# Substitutions in a nanobody against a DinB family protein

A tryptophan on one of the target's helices stood out at the site, which ran from the aliphatic side chains around it to a group of histidines and several polar loops. The target was a DinB family protein from Mucilaginibacter, and the binder was a nanobody (VHH). All structures and binding outcomes here were predicted by computation, and none came from an assay.

Target sequence: MNNAIDLIRQPRRFLLGMITELSLEQLNRIPAGFNNNIAWNLGHMVASQQNICYLRGGVDLKVDVAFWDLYKSGTRPEREFGADDMAIIQTLFTSTLDQLEADLTTELFDNYTPWTTRYGVAITNVHEAVQFLPFHDGLHLGVISSMKRLV

Starting nanobody: QVQLQESGGGLVQPGGSLRLSCAASGDISNIFSTGWYRQAPGHQRELVAVKFRGRNAEYTESVKGRFTISRDNARKMVYLQMNSLKPEDTAVYYCNALVEGRYSDDDGFENYWGQGTQVTVSS

Here is the predicted structure of the unmutated complex.
Amino acid sequence: MNNAIDLIRQPRRFLLGMITELSLEQLNRIPAGFNNNIAWNLGHMVASQQNICYLRGGVDLKVDVAFWDLYKSGTRPEREFGADDMAIIQTLFTSTLDQLEADLTTELFDNYTPWTTRYGVAITNVHEAVQFLPFHDGLHLGVISSMKRLV
Amino acid sequence: QVQLQESGGGLVQPGGSLRLSCAASGDISNIFSTGWYRQAPGHQRELVAVKFRGRNAEYTESVKGRFTISRDNARKMVYLQMNSLKPEDTAVYYCNALVEGRYSDDDGFENYWGQGTQVTVSS
């Protein structure tokens, strides 16, 4: 279990380091062939963790609902993201993982609602959800790495 | 599949009230959350209220205490009661549903939108 959280945390630290070389303009650019940008993908990794673990766990969001709404599935950038937005994402990359790790030691997720990912993998409890998160983060890290070459 | 149709918009004086309705059709058992959004001319669409199944509603700060989202599962209706209306509330209001799907997005949710209903609070 602790290893699964490290498999999420360490790539997020790497990703934060990678993006320190990017300007706000680059973070907001929507490259040709894409429908969103690097900033959106960073926020989406946080919003999706909340969906996959907390909402499907029958638990209220642990982030501001306006943040979640901005980056949740099915959205795209509808405004420029500024330095304040990026600071929030950077904070949440760490704080939401710390919260999840603490909450996993409790009975908070006992009513987890089973679902099947678009890749055909069944997730029936929060521990399976946590094992899926490294794959999900990896998808978006891959998208961000591709976009970085175009911005 | 879920289809959403809003009604109840109109012209109202400052301080007045309106009740927006949203009729949902299709498989309502798959609706995970319902919400209301608004878009004023020249602005981005913004969240007003969201109600997650089995949990408390969440509201943007500018409407807390004035607006109430509610749901009638038997009638497949979602409502937004808007009280103490201000000119700043003038916008097209959209009903939204977040729906759980087997092969939807990478976290398993899809968004459905209504066509919108105009609310105008007199200038």

Numbering ran sequentially along each chain and followed no antibody scheme. In the starting model, CDR2 lay against target Leu55, Leu61, Val65 and Trp68, while CDR3 reached target Arg56, Ser73, His136 and His140. A script chose the substitutions, and each mutant was built from and compared with the incumbent, the best design up to that point.

## Phe52Tyr/Arg102Ser/Asp106Arg

Phe52Tyr/Arg102Ser/Asp106Arg was predicted to impair binding severely, and the mutant could not be placed reliably on the target. Binder Phe52 had rested against target Leu55, Leu61 and Trp68, while binder Arg102 had only grazed target Thr116 and Thr117. Binder Asp106 had hydrogen-bonded to target His136 and His140. A long cation plausibly suited those histidines poorly, but its effect could not be separated from the others.

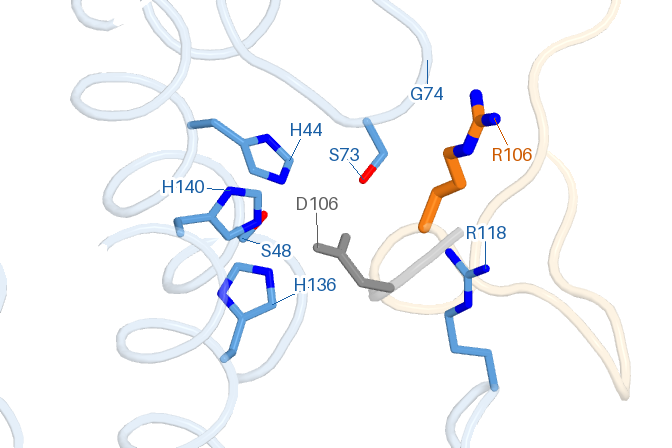
Asp106Arg is overlaid on the earlier pose, with the old side chain in gray, the new one in orange and target residues, including His44, His136 and His140, in blue. In every panel, a dashed line is a polar contact in that particular model; some don't hold up in repeat predictions, and the text doesn't count them.

## Phe32Tyr/Ser104Gly/Gly108Asp

Phe32Tyr/Ser104Gly/Gly108Asp was predicted to improve binding, and this mutant became the incumbent. Binder Phe32 had leaned on target Leu55, whereas the tyrosine lay against target Asn51 and hydrogen-bonded to it. Binder positions 104 and 108 had been marginal, but Gly104 now made a main-chain hydrogen bond with the backbone of target Thr116, and Asp108 formed a salt bridge with target Arg118.

The pose shifted, bringing binder Leu98 onto target Lys72 and binder Tyr103 onto target Thr116 and Thr117. Binder Arg55 left target Val59, and binder Asp107 left target Asn51. The gain could not be assigned to any one substitution.

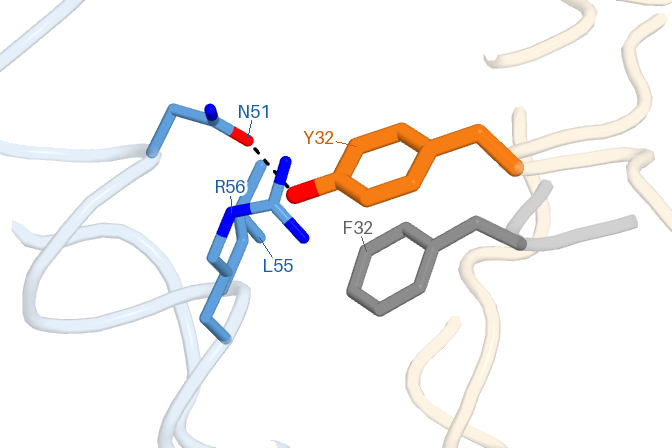
Phe32Tyr is shown with target Asn51, Leu55 and Arg56.

## Asn56Asp/Tyr59Ser/Asp106Pro

The combination Asn56Asp/Tyr59Ser/Asp106Pro was predicted to be highly damaging and gave no dependable complex. Binder Asn56 and Tyr59 had only brushed target Asp60 and Val65, respectively. Binder Asp106, however, had been hydrogen-bonded to target His44, Ser73, His136 and His140. Proline could not replace the carboxylate, which made it a likely cause, though not an isolated one.

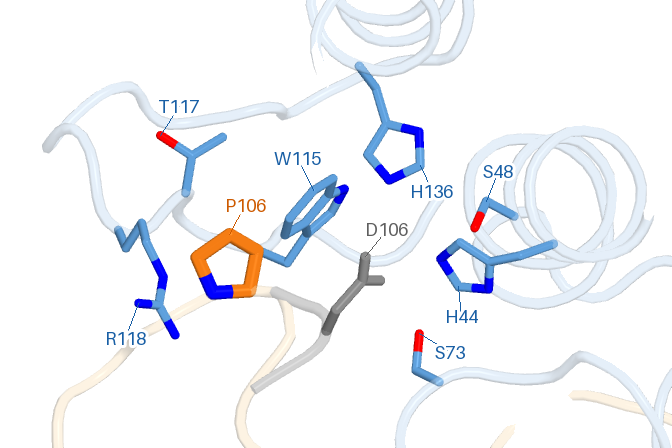
Asp106Pro is superimposed on the earlier pose near target His44, Ser73 and His136.

## Phe52Tyr/Gly104Tyr/Asp106Asn

Together, Phe52Tyr/Gly104Tyr/Asp106Asn were predicted to impair binding greatly, leaving the pose uncertain. The substitutions added a hydroxyl beside target Leu55, Leu61 and Trp68, put a ring at the backbone contact with target Thr116, and removed the charge facing the target histidines. Any of these could have contributed.

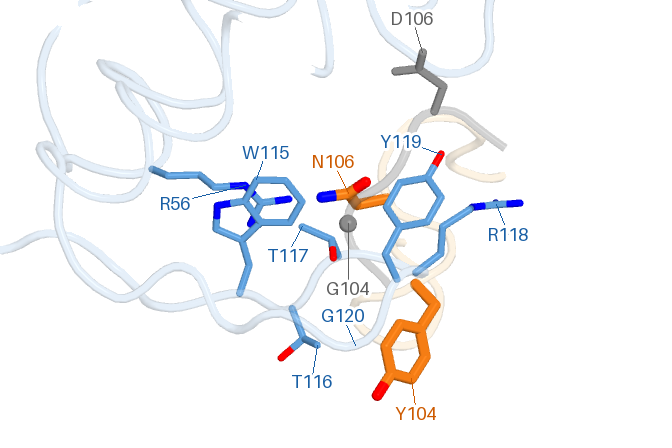
Asp106Asn and Gly104Tyr are laid onto the earlier pose beside target Arg56, Trp115, Thr116 and Arg118.

## Gly104Leu

Gly104Leu alone was predicted to be severely damaging. No trustworthy pose emerged, so the new contacts were unknown. The binder's glycine had paired its backbone with that of target Thr116, and a branched side chain may have obstructed that approach or restricted the loop's shape.

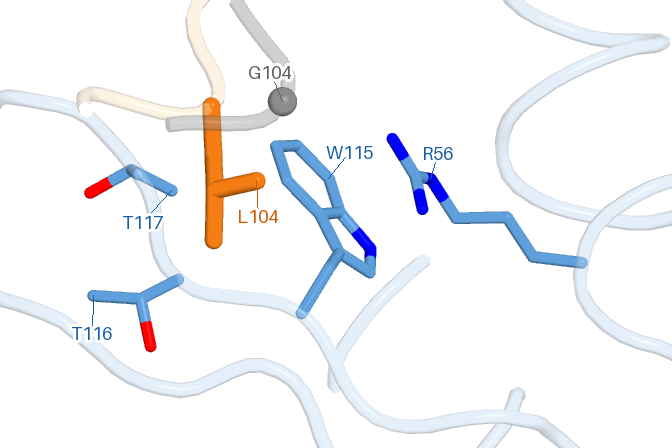
Gly104Leu is overlaid on the earlier pose with target Arg56, Trp115, Thr116 and Thr117.

## Phe52Pro

Phe52Pro was predicted to impair binding sharply, and the complex could not be modelled with confidence. The binder's phenyl ring had covered target Leu55, Leu61 and Trp68. Proline offered less surface to this hydrophobic patch and lacked a backbone amide hydrogen, so lost packing and a distorted CDR2 were both plausible explanations.

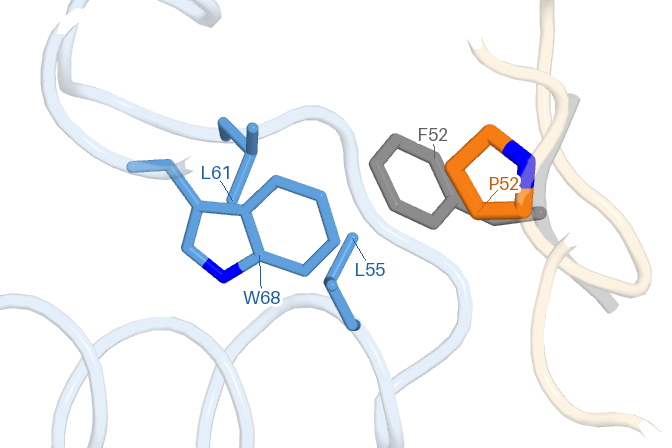
Phe52Pro is shown with target Leu55, Leu61 and Trp68.

## Asp108Tyr

Asp108Tyr was predicted to be very damaging, with no reliable placement of the nanobody. It removed the carboxylate that had paired with target Arg118. Because the starting design had docked with glycine here, the bulk of the ring probably mattered as well as the missing charge.

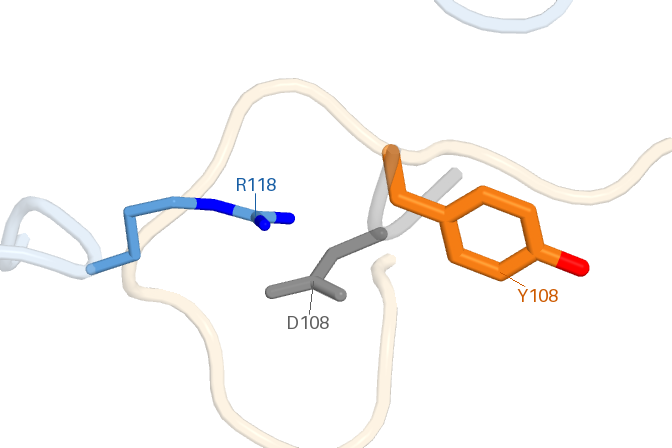
Asp108Tyr is superimposed on the earlier pose next to target Arg118.

## Glu58Leu

Glu58Leu was predicted to be advantageous and was carried forward. The binder's glutamate had touched target Val65 while holding a negative charge near target Asp60. Leucine kept the valine contact and also reached target Leu61, and elsewhere the backbone of binder Gly104 gained a hydrogen bond to target Arg56. The benefit probably came from relieving repulsion while covering more of the hydrophobic patch.

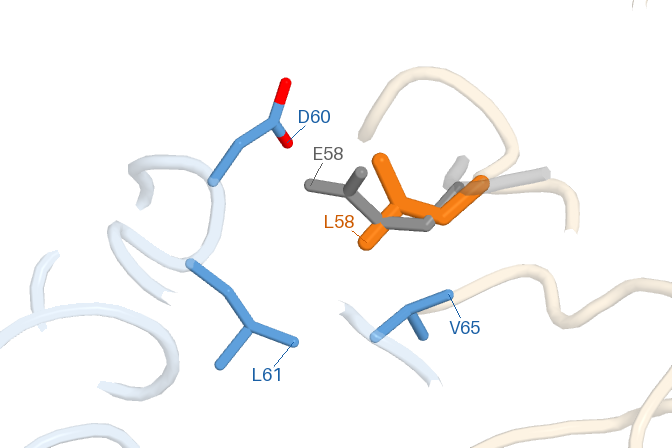
Glu58Leu is shown with target Asp60, Leu61 and Val65.

## Tyr59Phe

Tyr59Phe was predicted to be tolerated, with essentially no change, and the incumbent stayed. Either ring only skimmed target Val65, suggesting that the hydroxyl had little to do at the interface.

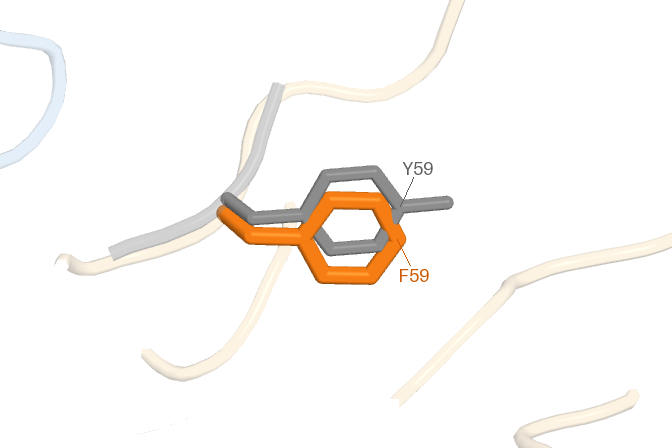
Tyr59Phe is shown with no target residue near enough to draw.

## Arg55Trp

Arg55Trp was predicted to impair binding heavily. Binder Arg55 had lain along target Leu55 and hydrogen-bonded to its backbone, whereas tryptophan found no lasting contact. The pose moved, and binder Tyr32, Gln44 and Asp105 lost their packing against target Asn51, Arg79 and Thr117, respectively. A rigid indole apparently could not stand in for a long, flexible hydrogen-bond donor.

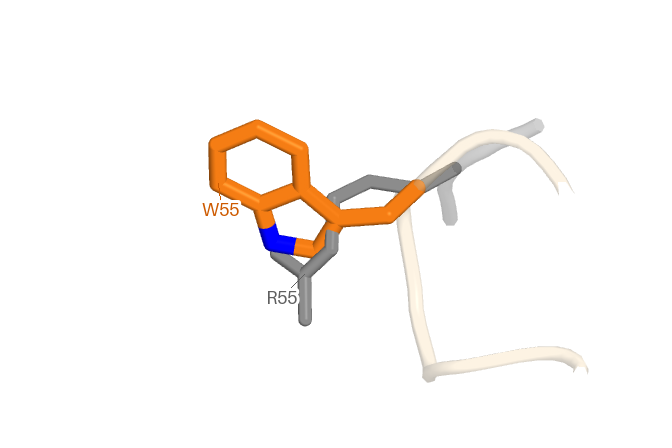
Arg55Trp is shown with the old binder laid onto the new pose and no target residue close enough to draw.

## Leu98Tyr

Leu98Tyr was predicted to improve binding and joined the incumbent. The binder's leucine had rested on target Lys72. Tyrosine kept that contact, extended to target Trp68 and Ser73, and hydrogen-bonded to the Ser73 backbone. A broad ring with a polar tip seemed to suit this junction of helix and loop, outweighing the loss of a hydrogen bond from binder Asn111 to the backbone of target Gly74.

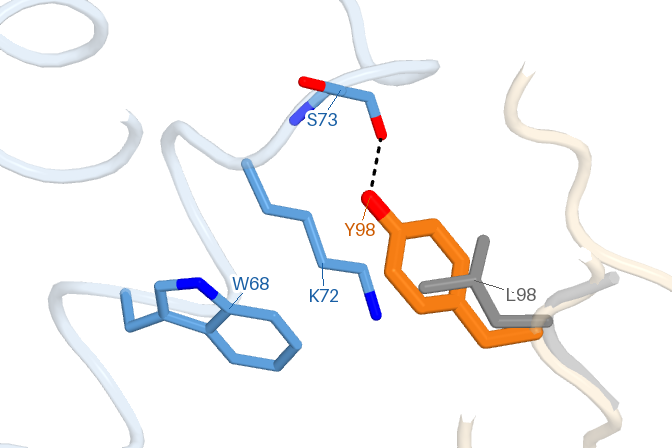
Leu98Tyr is shown with target Trp68, Lys72 and Ser73.

## Asn56Ser

Asn56Ser was predicted to be neutral and was not adopted. Both binder side chains made only glancing contact with target Asp60, consistent with a peripheral position that accepted either small polar group.

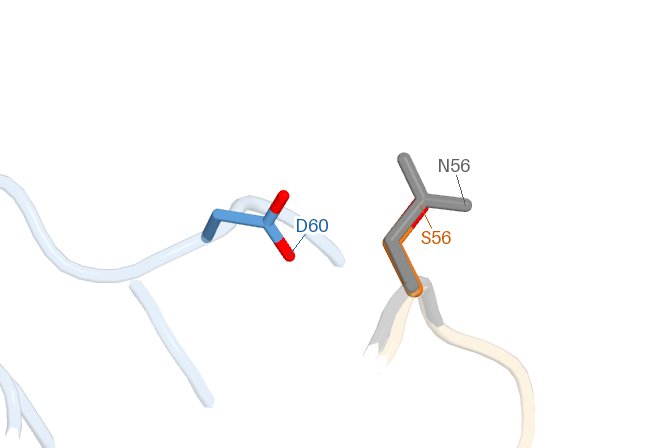
Asn56Ser is shown beside target Asp60.

## Asn56Gln/Asp105Asn/Phe109Tyr

Asn56Gln/Asp105Asn/Phe109Tyr was predicted to be damaging, so the incumbent stood. Binder Gln56 remained at the fringe near target Asp60. Binder Asn105 preserved the packing against target Thr117 and Arg118 and the hydrogen bond to the Arg118 backbone, but lost the salt bridge. Binder Tyr109 stayed on target Ser73 and added hydrogen bonds to target Asn51 and Arg56. The lost charge pair may have outweighed those bonds, although the substitutions were not tested separately.

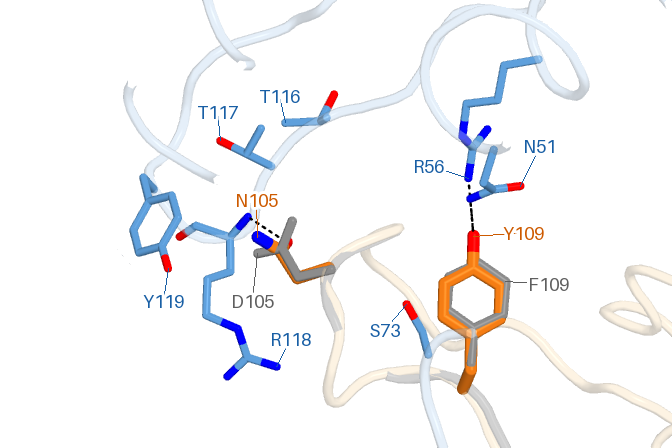
Asp105Asn and Phe109Tyr are shown with target residues including Asn51, Arg56, Ser73 and Arg118.

## Tyr98Gln

Tyr98Gln was predicted to impair binding. Glutamine retained the hydrogen bond to the backbone of target Ser73 but gave up the packing against target Trp68, Lys72 and Ser73. Binder Arg55 also lost touch with target Val59. With both leucine and glutamine trailing tyrosine, the ring's broad contact appeared to matter beyond the hydrogen bond alone.

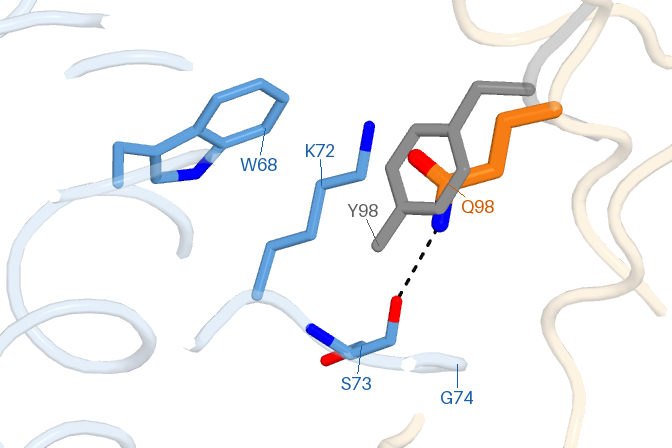
Tyr98Gln is shown with target Trp68, Lys72, Ser73 and Gly74.

## Arg55Val/Asp106Tyr/Asn111Tyr

The set Arg55Val/Asp106Tyr/Asn111Tyr was predicted to be severely damaging. Binder Val55 touched target Gly58 and Asp60 but lacked arginine's bond to the backbone of target Leu55. Binder Tyr106 held no stable contact, forfeiting the aspartate's bonds to target His44, Ser73, His136 and His140.

Binder Tyr111 settled on target Lys72, which asparagine had scarcely reached. At target Arg118, binder Asp107 gained packing while binder Asp105 lost its bond to the backbone. Losing the histidine network was a likely cause, but binder position 106 was never changed alone.

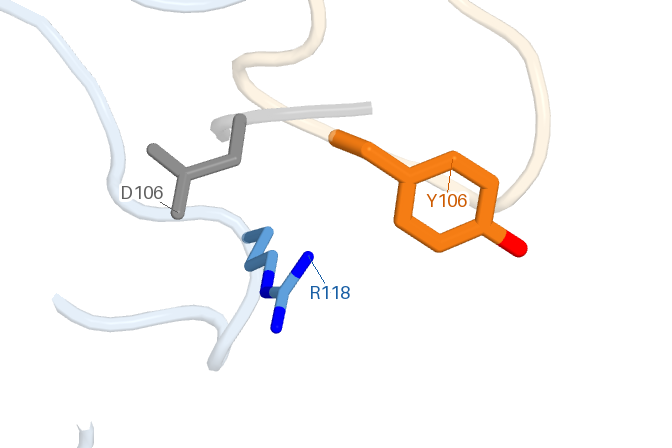
Asp106Tyr is shown near target Arg118, with the old binder laid onto the new pose.

## Gly104Tyr

On its own, Gly104Tyr was predicted to impair binding. In this incumbent, the glycine only lightly touched target Arg56, Trp115 and Thr116. The new ring lay against target Trp115, but binder Tyr103 came away from target Thr116 and Thr117. As with leucine, added bulk seemed to interfere with the loop's fit along the target strand.

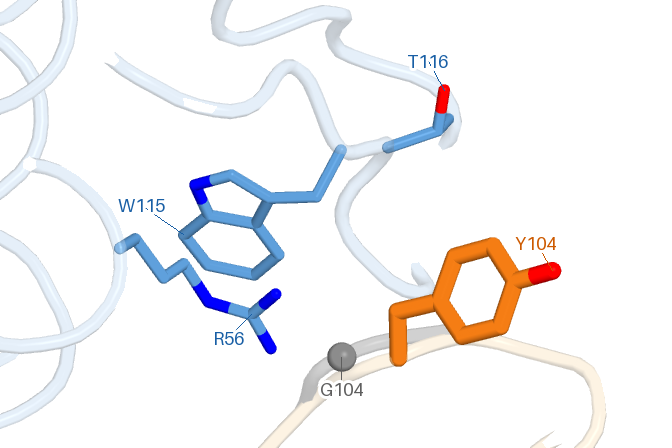
Gly104Tyr is shown with target Arg56, Trp115 and Thr116.

## Phe109Asn

Phe109Asn was predicted to be highly damaging. Asparagine still lay against target Ser73, so the local contact did not explain the outcome. Elsewhere, binder Asp106 lost its hydrogen bonds to target Ser73 and His140, and binder Tyr103 left target Thr116, although binder Asp105 gained contact with target Trp115. The phenyl ring may have braced CDR3 and so positioned its neighbours.

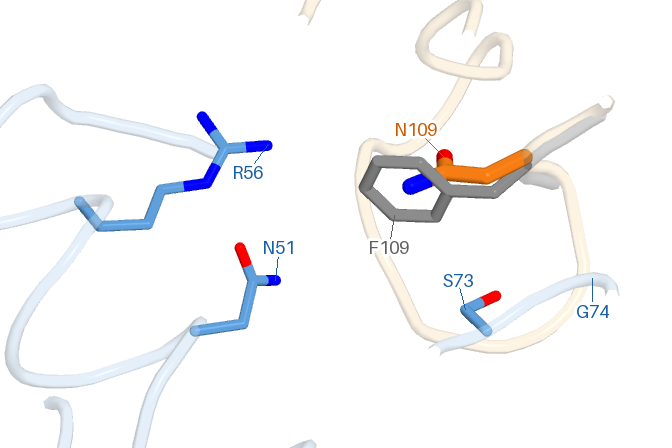
Phe109Asn is shown with target Asn51, Arg56, Ser73 and Gly74.

## The resulting design

The best design carried Phe32Tyr/Glu58Leu/Leu98Tyr/Ser104Gly/Gly108Asp. Together these substitutions were predicted to improve binding greatly over the start, and the interface was modelled with confidence.

Final nanobody: QVQLQESGGGLVQPGGSLRLSCAASGDISNIYSTGWYRQAPGHQRELVAVKFRGRNALYTESVKGRFTISRDNARKMVYLQMNSLKPEDTAVYYCNAYVEGRYGDDDDFENYWGQGTQVTVSS

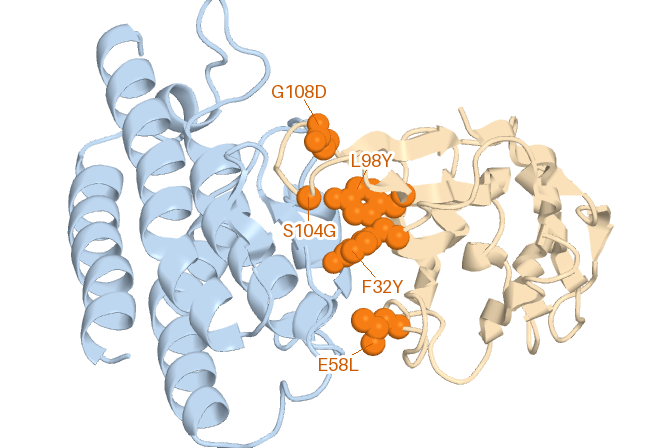
The whole final complex is shown with the target in pale blue, the binder in pale orange and the side chains that differ from the start as orange spheres.

## What the target wanted from a binder

Over target Leu55, Leu61, Val65 and Trp68, the predictions favored nonpolar cover from binder Phe52 and Leu58. Beside this patch they favored side chains that both packed and bonded to the target backbone, namely binder Arg55 and Tyr98. Binder Tyr32, introduced only in combination, engaged target Asn51. Binder Tyr37, Gln44, Leu47 and Glu100 also contributed contacts but were never varied.

On the polar side, the predictions favored an acidic CDR3, with Asp106 facing the target histidines and Asp105 and Asp108 paired with target Arg118. The evidence for binder positions 105 and 106 came only from combined substitutions. Glycine at binder position 104 and phenylalanine at 109 appeared to keep the loop seated, with binder Tyr103 along the target strand.

The predictions argued against an acid near target Asp60 and, in the binder, against proline at 52, tryptophan at 55, bulk at 104 or 108, and loss of the rings at 98 and 109. Conservative single substitutions at binder positions 56 and 59 made little predicted difference, and new contacts did not ensure a gain when they came with losses in the existing CDR3 network.